Engineer: Which surface does this minibinder cover on its target, a DUF6922 domain-containing protein from Bacteroidota?

Target: MLFDDWKDKDPLEVSPTLLWDYDLSTFDWEKGKVIVVQRIVERGWDNDFYAAMQLYGGLEAFIEIVKQVPYLNERDMNFVSKAFQIDLNDLQCYKNKQYREQLLNS

Starting binder: MSERYEELVERMAKYGVDPEEVRELIEEYIESGGTEESKNEALERAKEMAEEAGAKNPEKVARRVMGSIALYVYRDYLADDEFPFLN

Backbone model:
């Protein structure tokens, strides 16, 4: 699984440029964890994934946050499903997509 | 090539590896379909590149290089469910 070597990494920080629109001196990293993880999935590099895993308590903890992300485009949704072996039906962003498509097709 | 691809190559240069060899590695990995076997072959090539660059720990550098390349291929190049990243 991608990033399963996260325990072997030196301490890392999430790149501040992913959160350019927040005042990081007052940012609550726990309350904002879904936003942080969404930004990493969308635009992060490998060091940002590792940094979030260190910050939030590991690969499994990171995956649970990914499931809560409310929106990803189709490419990013497919990426997290395949990379982290997440059933699409366990992704909130996928459930939200299916609901929108139901409304448009009914 | 996309802006994201050039960013990847630039990022790899910070590990001391030759940018032209990185481009060849990425292209060969993509052409092979990103299979587990081709990932292992690419990792071995990345280790050789790191050794040639004089890395103190070539295997650590190779894993960083391949981690970044795999992330790019999975997320930024091949995000179609018809493409087998994980066979």
């Amino acid at each position: 699984m991608l990033f399963d070597d996260w325990k072997d990494k030196d301490p890392l920080e999430v790149s501040p440029t992913l959160l350019w629109d927040y005042d990081l001196s007052t940012f609550d990293w726990e309350k904002g964890k879904v936003i942080v993880v969404q930004r990493i999935v969308e635009r992060g590099w490998d060091n940002d994934f590792y940094a979030a895993m260190q910050l939030y308590g590991g690969l499994e903890a990171f995956i649970e946050i990914v499931k809560q992300v409310p929106y990803l485009n189709e490419r990013d949704m497919n990426f997290v499903s395949k990379a982290f072996q997440i059933d699409l039906n366990d992704l909130q962003c996928y459930k939200n997509k299916q609901y929108r498509e139901q409304l448009l097709n009914s | 090539m996309s802006e994201r691809y050039e960013e990847l190559v630039e990022r790899m240069a910070k590990y001391g590896v030759d940018p032209e060899e990185v481009r060849e590695l990425i292209e060969e990995y993509i052409e092979s379909g990103g299979t587990e076997e081709s990932k292992n072959e690419a990792l071995e090539r990345a280790k050789e590149m790191a050794e040639e660059a004089g890395a103190k720990n070539p295997e650590k550098v190779a894993r960083r290089v391949m981690g970044s390349i795999a992330l790019y291929v999975y997320r930024d190049y091949l995000a179609d469910d018809e493409f087998p990243f994980l066979n």

Analyst: It covers a patch of aromatic residues, W45, F49 and F79, bordered by charged ones such as D46, R75 and K82. The binder meets it mainly with helices 1 and 4. All structures and binding outcomes here are computed predictions, not measurements.

Engineer: The first round is L71A+A79N. Binder L71, in helix 4, rests against target W45, D46, F49 and F79, and loop residue A79 touches target R75. How is binding affected?

Analyst: Very negatively, in the prediction, and no reliable pose emerges. Alanine probably leaves a gap among the aromatic rings, though either substitution could be responsible.

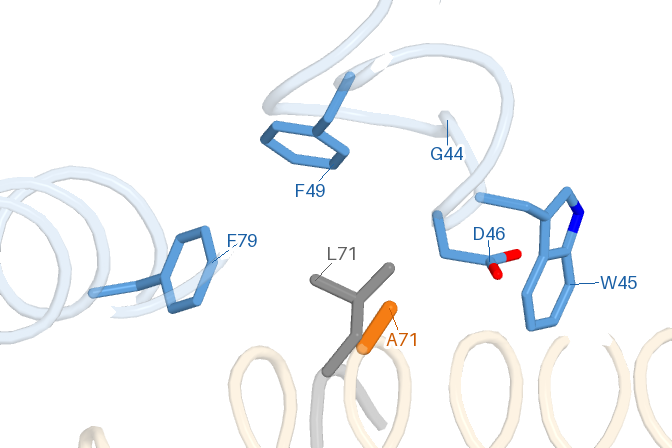
L71A near target W45, D46, F49 and F79, with the old side chain gray, the new one orange and target residues blue. Throughout, dashed lines are the polar contacts of just the one model drawn; the text counts only contacts that most of the models share.

Engineer: Next is R75M+F83I. Binder R75, in helix 4, hydrogen-bonds to the target backbone at I40, V41 and G44 and leans on F79. Binder loop residue F83 has no lasting contact. Would you expect the pair to destabilise the complex?

Analyst: Yes, it is likely destabilised, and the binder's placement becomes uncertain. Methionine cannot donate arginine's hydrogen bonds, a plausible cause, although F83I may contribute.

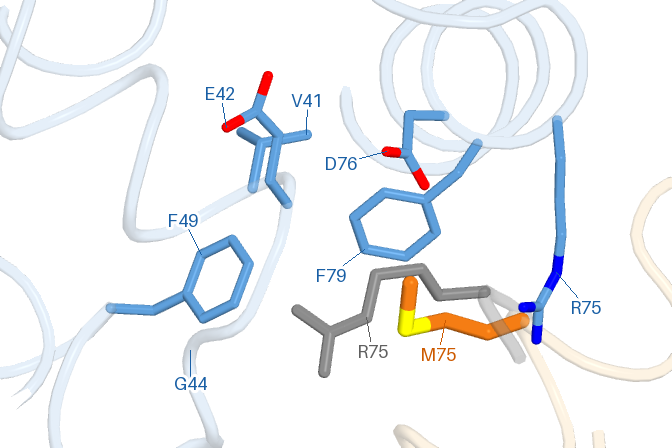
R75M near target V41, G44, D76 and F79.

Engineer: Binder D76, in helix 4, only grazes target R75. In short, what is the expected effect of D76E?

Analyst: It is expected to enhance binding greatly, and this design replaces the start as our baseline. E76 forms a salt bridge with target R75, probably helped by its longer reach. The pose also shifts: binder L71 gains target F3, and binder Y74 gains target A83. Binder R75 trades its bonds to target I40 and G44 for a salt bridge with target D76, and binder R64 no longer sits near the like-charged target K9.

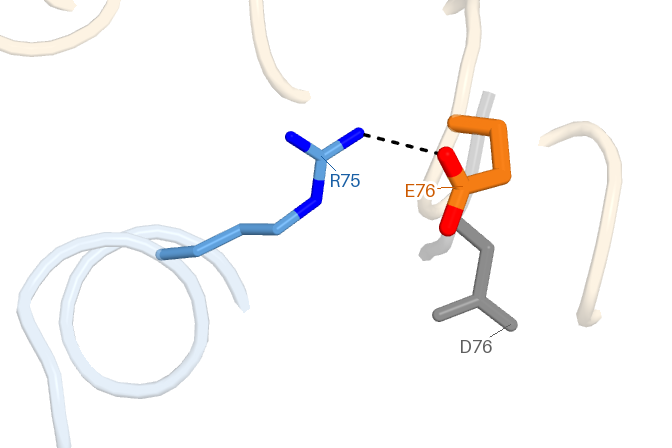
D76E beside target R75, with the old binder laid onto the new pose.

Engineer: Binder S68, in helix 4, hydrogen-bonds to target D46. What's the verdict on S68L?

Analyst: Unfavorable: much weaker predicted binding, with no dependable pose. Leucine removes the hydroxyl and adds bulk beside a charged group, which this baseline may not accommodate.

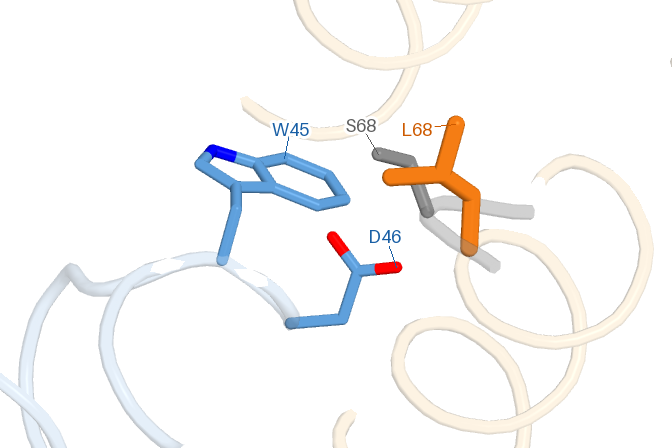
S68L beside target W45 and D46.

Engineer: Binder R75 now engages the target's V41 backbone, D76 and F79, while binder loop residue E82 touches target K82. How does R75F+E82H affect binding?

Analyst: The predicted effect is strongly negative, and the pose is unresolved. Phenylalanine can pack, but it supplies neither a positive charge nor a side-chain hydrogen bond. That may explain the loss, but E82H cannot be excluded.

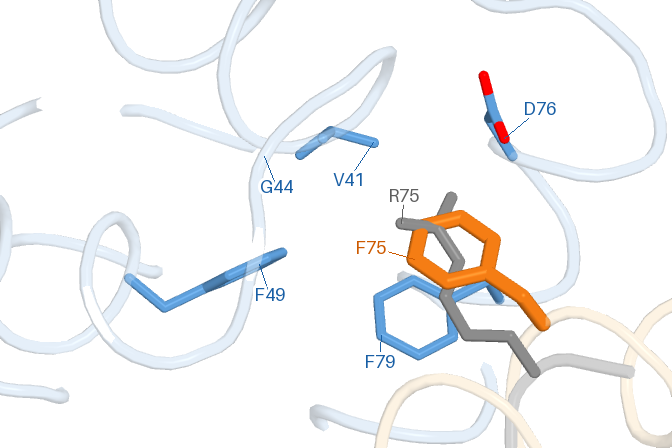
R75F among target V41, G44, F49, D76 and F79.

Engineer: In the binder's closing loop, A79 makes backbone hydrogen bonds with target N78 and K82, and N87 has no regular partner. Would A79D+N87Q destabilise the complex?

Analyst: No, it is likely stabilised, and both join the baseline. D79 hydrogen-bonds to target N78 and forms a salt bridge with K82, while Q87 stays unengaged. Binder L78 gains target K82, binder E82 loses it, and binder D80 loses a salt bridge to target R75. The new charge pair is a reasonable explanation, though neither substitution is tested alone.

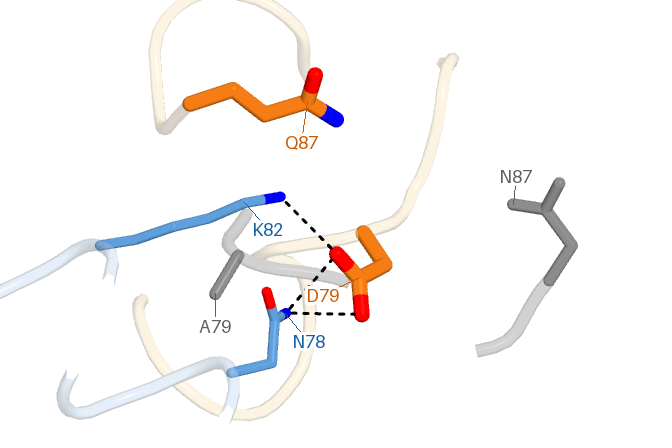
A79D+N87Q with target N78 and K82, the old binder laid onto the new pose.

Engineer: S68L comes up again on this baseline, where the serine still bonds to target D46. Briefly, what effect is expected?

Analyst: It is expected to diminish binding sharply, so it is not kept. L68 lies against target W45, and binder R64 pairs with target D46. However, binder R11 loses its hydrogen bond to target N47, and binder L71 loses target F3. Those losses, with the serine's bond, may outweigh the gains here.

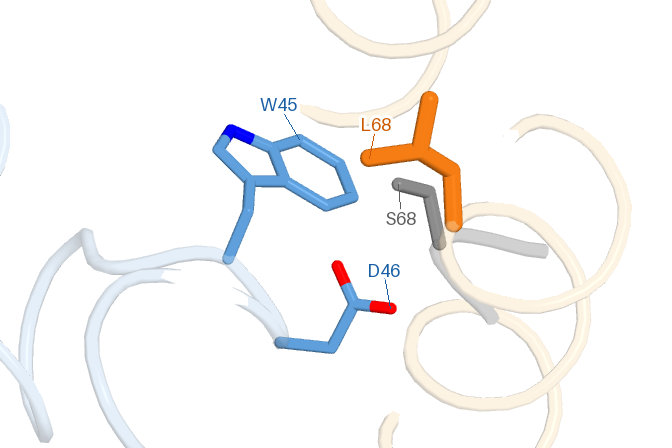
S68L with target W45 and D46.

Engineer: Then comes M12A+S68L+L86F. Binder S68 has that same bond to target D46, while binder M12 in helix 1 and L86 in the loop have no persistent target contact. What's the verdict?

Analyst: Favorable: stronger predicted binding, and all three enter the baseline. L68 again meets target W45, as does binder E7. Binder R64 pairs with target D46, and binder R75 adds a backbone hydrogen bond with target R75. Binder R11 loses its bond to target N47, and binder D79 its salt bridge to target K82. Since S68L alone is harmful, one or both companions apparently change its effect. Neither touches the target steadily, so the contacts don't explain how.

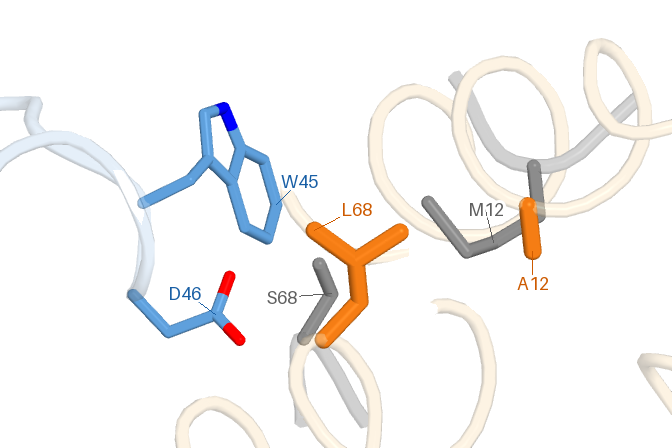
M12A+S68L with target W45 and D46.

Engineer: Binder L71 now nestles against target F3, W45, D46, F49 and F79. Its helix 4 neighbor Y74 touches target L2, F79 and A83, and bonds to the A83 backbone. How is binding affected by L71N+Y74M?

Analyst: Very negatively, as modelled, with no trustworthy pose. A polar amide probably suits that aromatic patch poorly, and methionine lacks tyrosine's ring and hydroxyl. Their effects can't be separated.

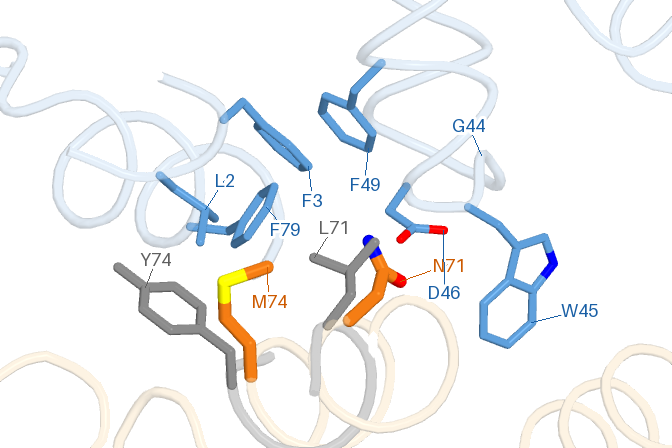
L71N+Y74M near target L2, F3, W45, F49 and F79.

Engineer: Next is E7F+R75M+L78Y. Binder E7, in helix 1, pairs with target R43 and touches W45. Binder R75 holds target V41, R75, D76 and F79, and loop residue L78 lies against target N78, F79 and K82. Would you expect destabilisation?

Analyst: Yes, the complex is likely much less stable, and the binder cannot be placed reliably. Removing two salt bridges could account for that, as could the bulkier tyrosine.

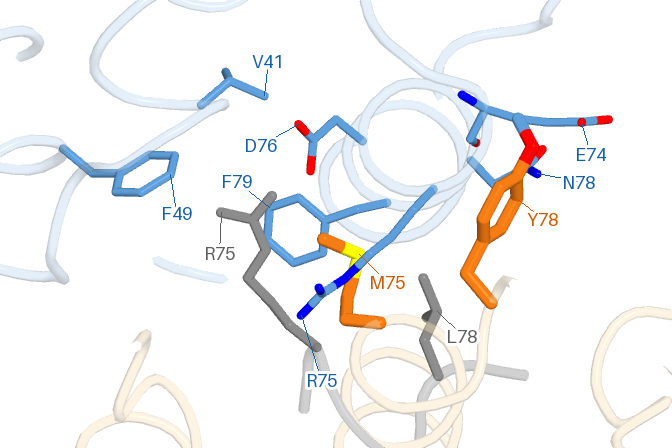
R75M+L78Y near target V41, R75, D76, N78 and F79.

Engineer: R75E alone replaces the binder arginine that makes those same contacts. What's the short answer on its expected effect?

Analyst: It is expected to diminish binding greatly, leaving no convincing pose. This round isolates the position. Glutamate would probably repel target D76, and it cannot donate a hydrogen bond to the target's V41 backbone.

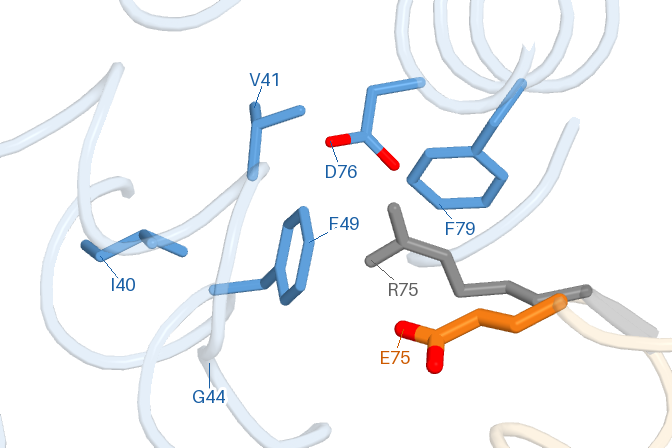
R75E near target V41, D76 and F79, with the variant laid onto the earlier design's pose.

Engineer: Binder L8, in helix 1, sits against target W45. What's the verdict on L8M?

Analyst: Unfavorable: weaker computed binding. M8 still touches the tryptophan, but binder R64 loses its salt bridge with target D46, and binder L71 loses target F3. Branched leucine may seat the helices better than flexible methionine does.

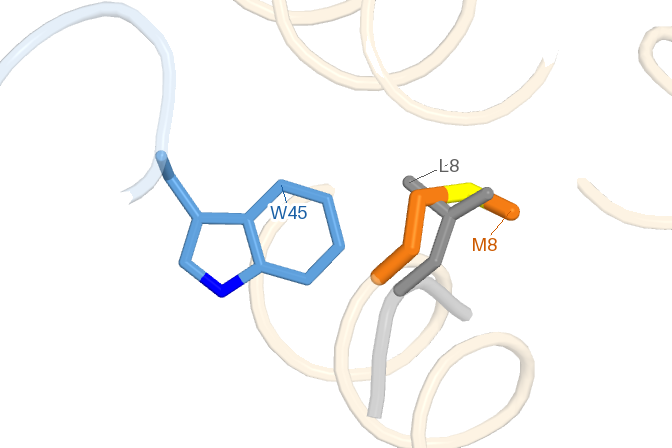
L8M beside target W45.

Engineer: Binder E7 and R11 both touch target W45 from helix 1, and E7 also pairs with target R43. How does E7V+R11M affect binding?

Analyst: Very negatively, by prediction, and no clear pose remains. Valine gives up the salt bridge and is a poorer helix former, which may matter, but the two substitutions come together.

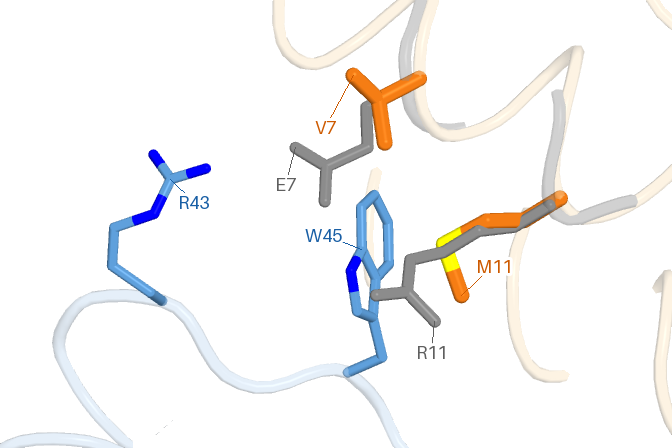
E7V+R11M near target R43 and W45, with the variant laid onto the earlier design's pose.

Engineer: R11E reverses the charge of that binder arginine beside target W45. Would it destabilise the complex?

Analyst: No, stability likely stays about the same, and the baseline keeps R11. E11 still lies against the ring, while binder R64 gains packing with target N47 and binder L78 loses target N78. Charge seems unimportant at this position, perhaps because either side chain offers a hydrocarbon stem.

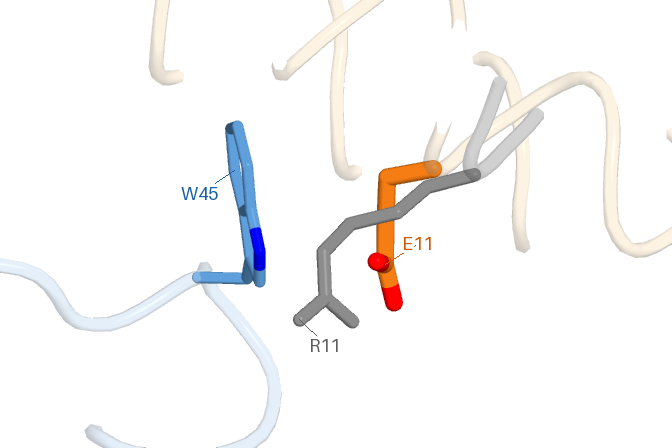
R11E beside target W45.

Engineer: Now take R11A+L68P+Y74F. Binder R11 and L68 touch target W45, and binder Y74 contacts target L2, F79 and A83, with its hydrogen bond to the A83 backbone. In brief, what is expected?

Analyst: Binding is expected to fall steeply. A11 and P68 still touch target W45, and P68 adds target D46. F74 keeps its packing and adds target K82, but lacks the hydrogen bond. Binder E7 loses its salt bridge to target R43, and binder R64 its bonds to target D46 and N47. Proline may distort helix 4, though no single cause is isolated.

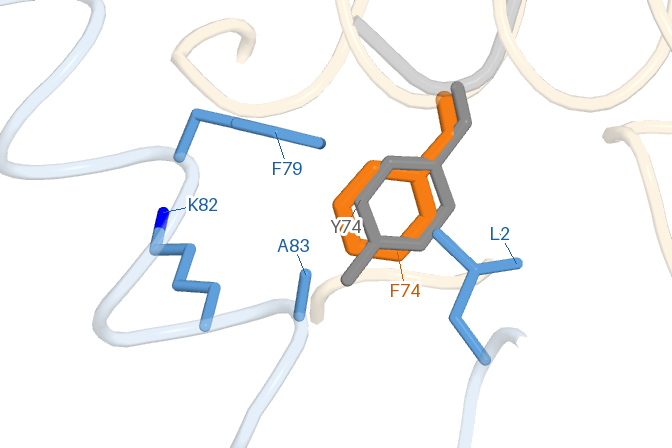
Y74F among target L2, F79, K82 and A83.

Engineer: Binder R4, in helix 1, bonds to the target backbone at R43 and G44 and rests on W45 and the like-charged R43. Binder R75 still holds target V41, R75, D76 and F79. What's the verdict on R4D+R75V?

Analyst: Unfavorable: far weaker predicted binding, without a credible pose. Both replacements are short, and neither side chain donates hydrogen bonds, so two anchors to the target backbone probably go at once.

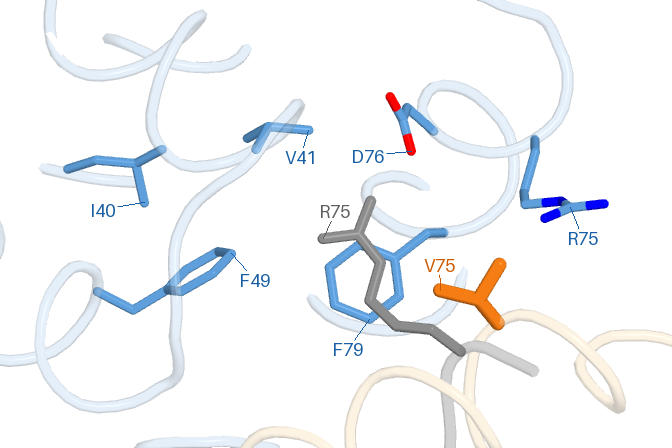
R75V near target V41, R75, D76 and F79.

Engineer: Which design is best overall?

Analyst: The one carrying M12A+S68L+D76E+A79D+L86F+N87Q. It is predicted to bind far better than the start, with a confidently modelled interface.

Final binder: MSERYEELVERAAKYGVDPEEVRELIEEYIESGGTEESKNEALERAKEMAEEAGAKNPEKVARRVMGLIALYVYREYLDDDEFPFFQ

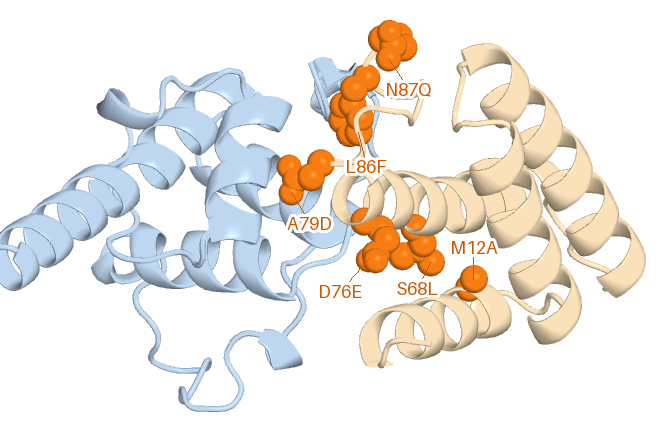
The whole final complex, with the target pale blue, the binder pale orange and side chains that differ from the start as orange spheres.

Engineer: What does this target want from a binder?

Analyst: The predictions favor a nonpolar center with polar anchors around it. Binder L71 and Y74 cover the patch around target F79, with binder L78 alongside, though these are only changed in combinations. Binder position 75 wants arginine, which reaches both the target backbone and target D76.

Around target W45, the favored binder has R4 for backbone hydrogen bonds, E7 to pair with target R43, leucine at 8, and R64 to pair with target D46. Position 11 accepts either charge. Glutamate is favored over aspartate at binder position 76, and A79D helps when paired with N87Q, although neither new salt bridge persists in the final interface.

The predictions argue against removing binder R75 and, less directly, against small or polar residues at 71 and proline in helix 4. They also disfavor introducing S68L alone: it is part of an improvement only alongside M12A+L86F.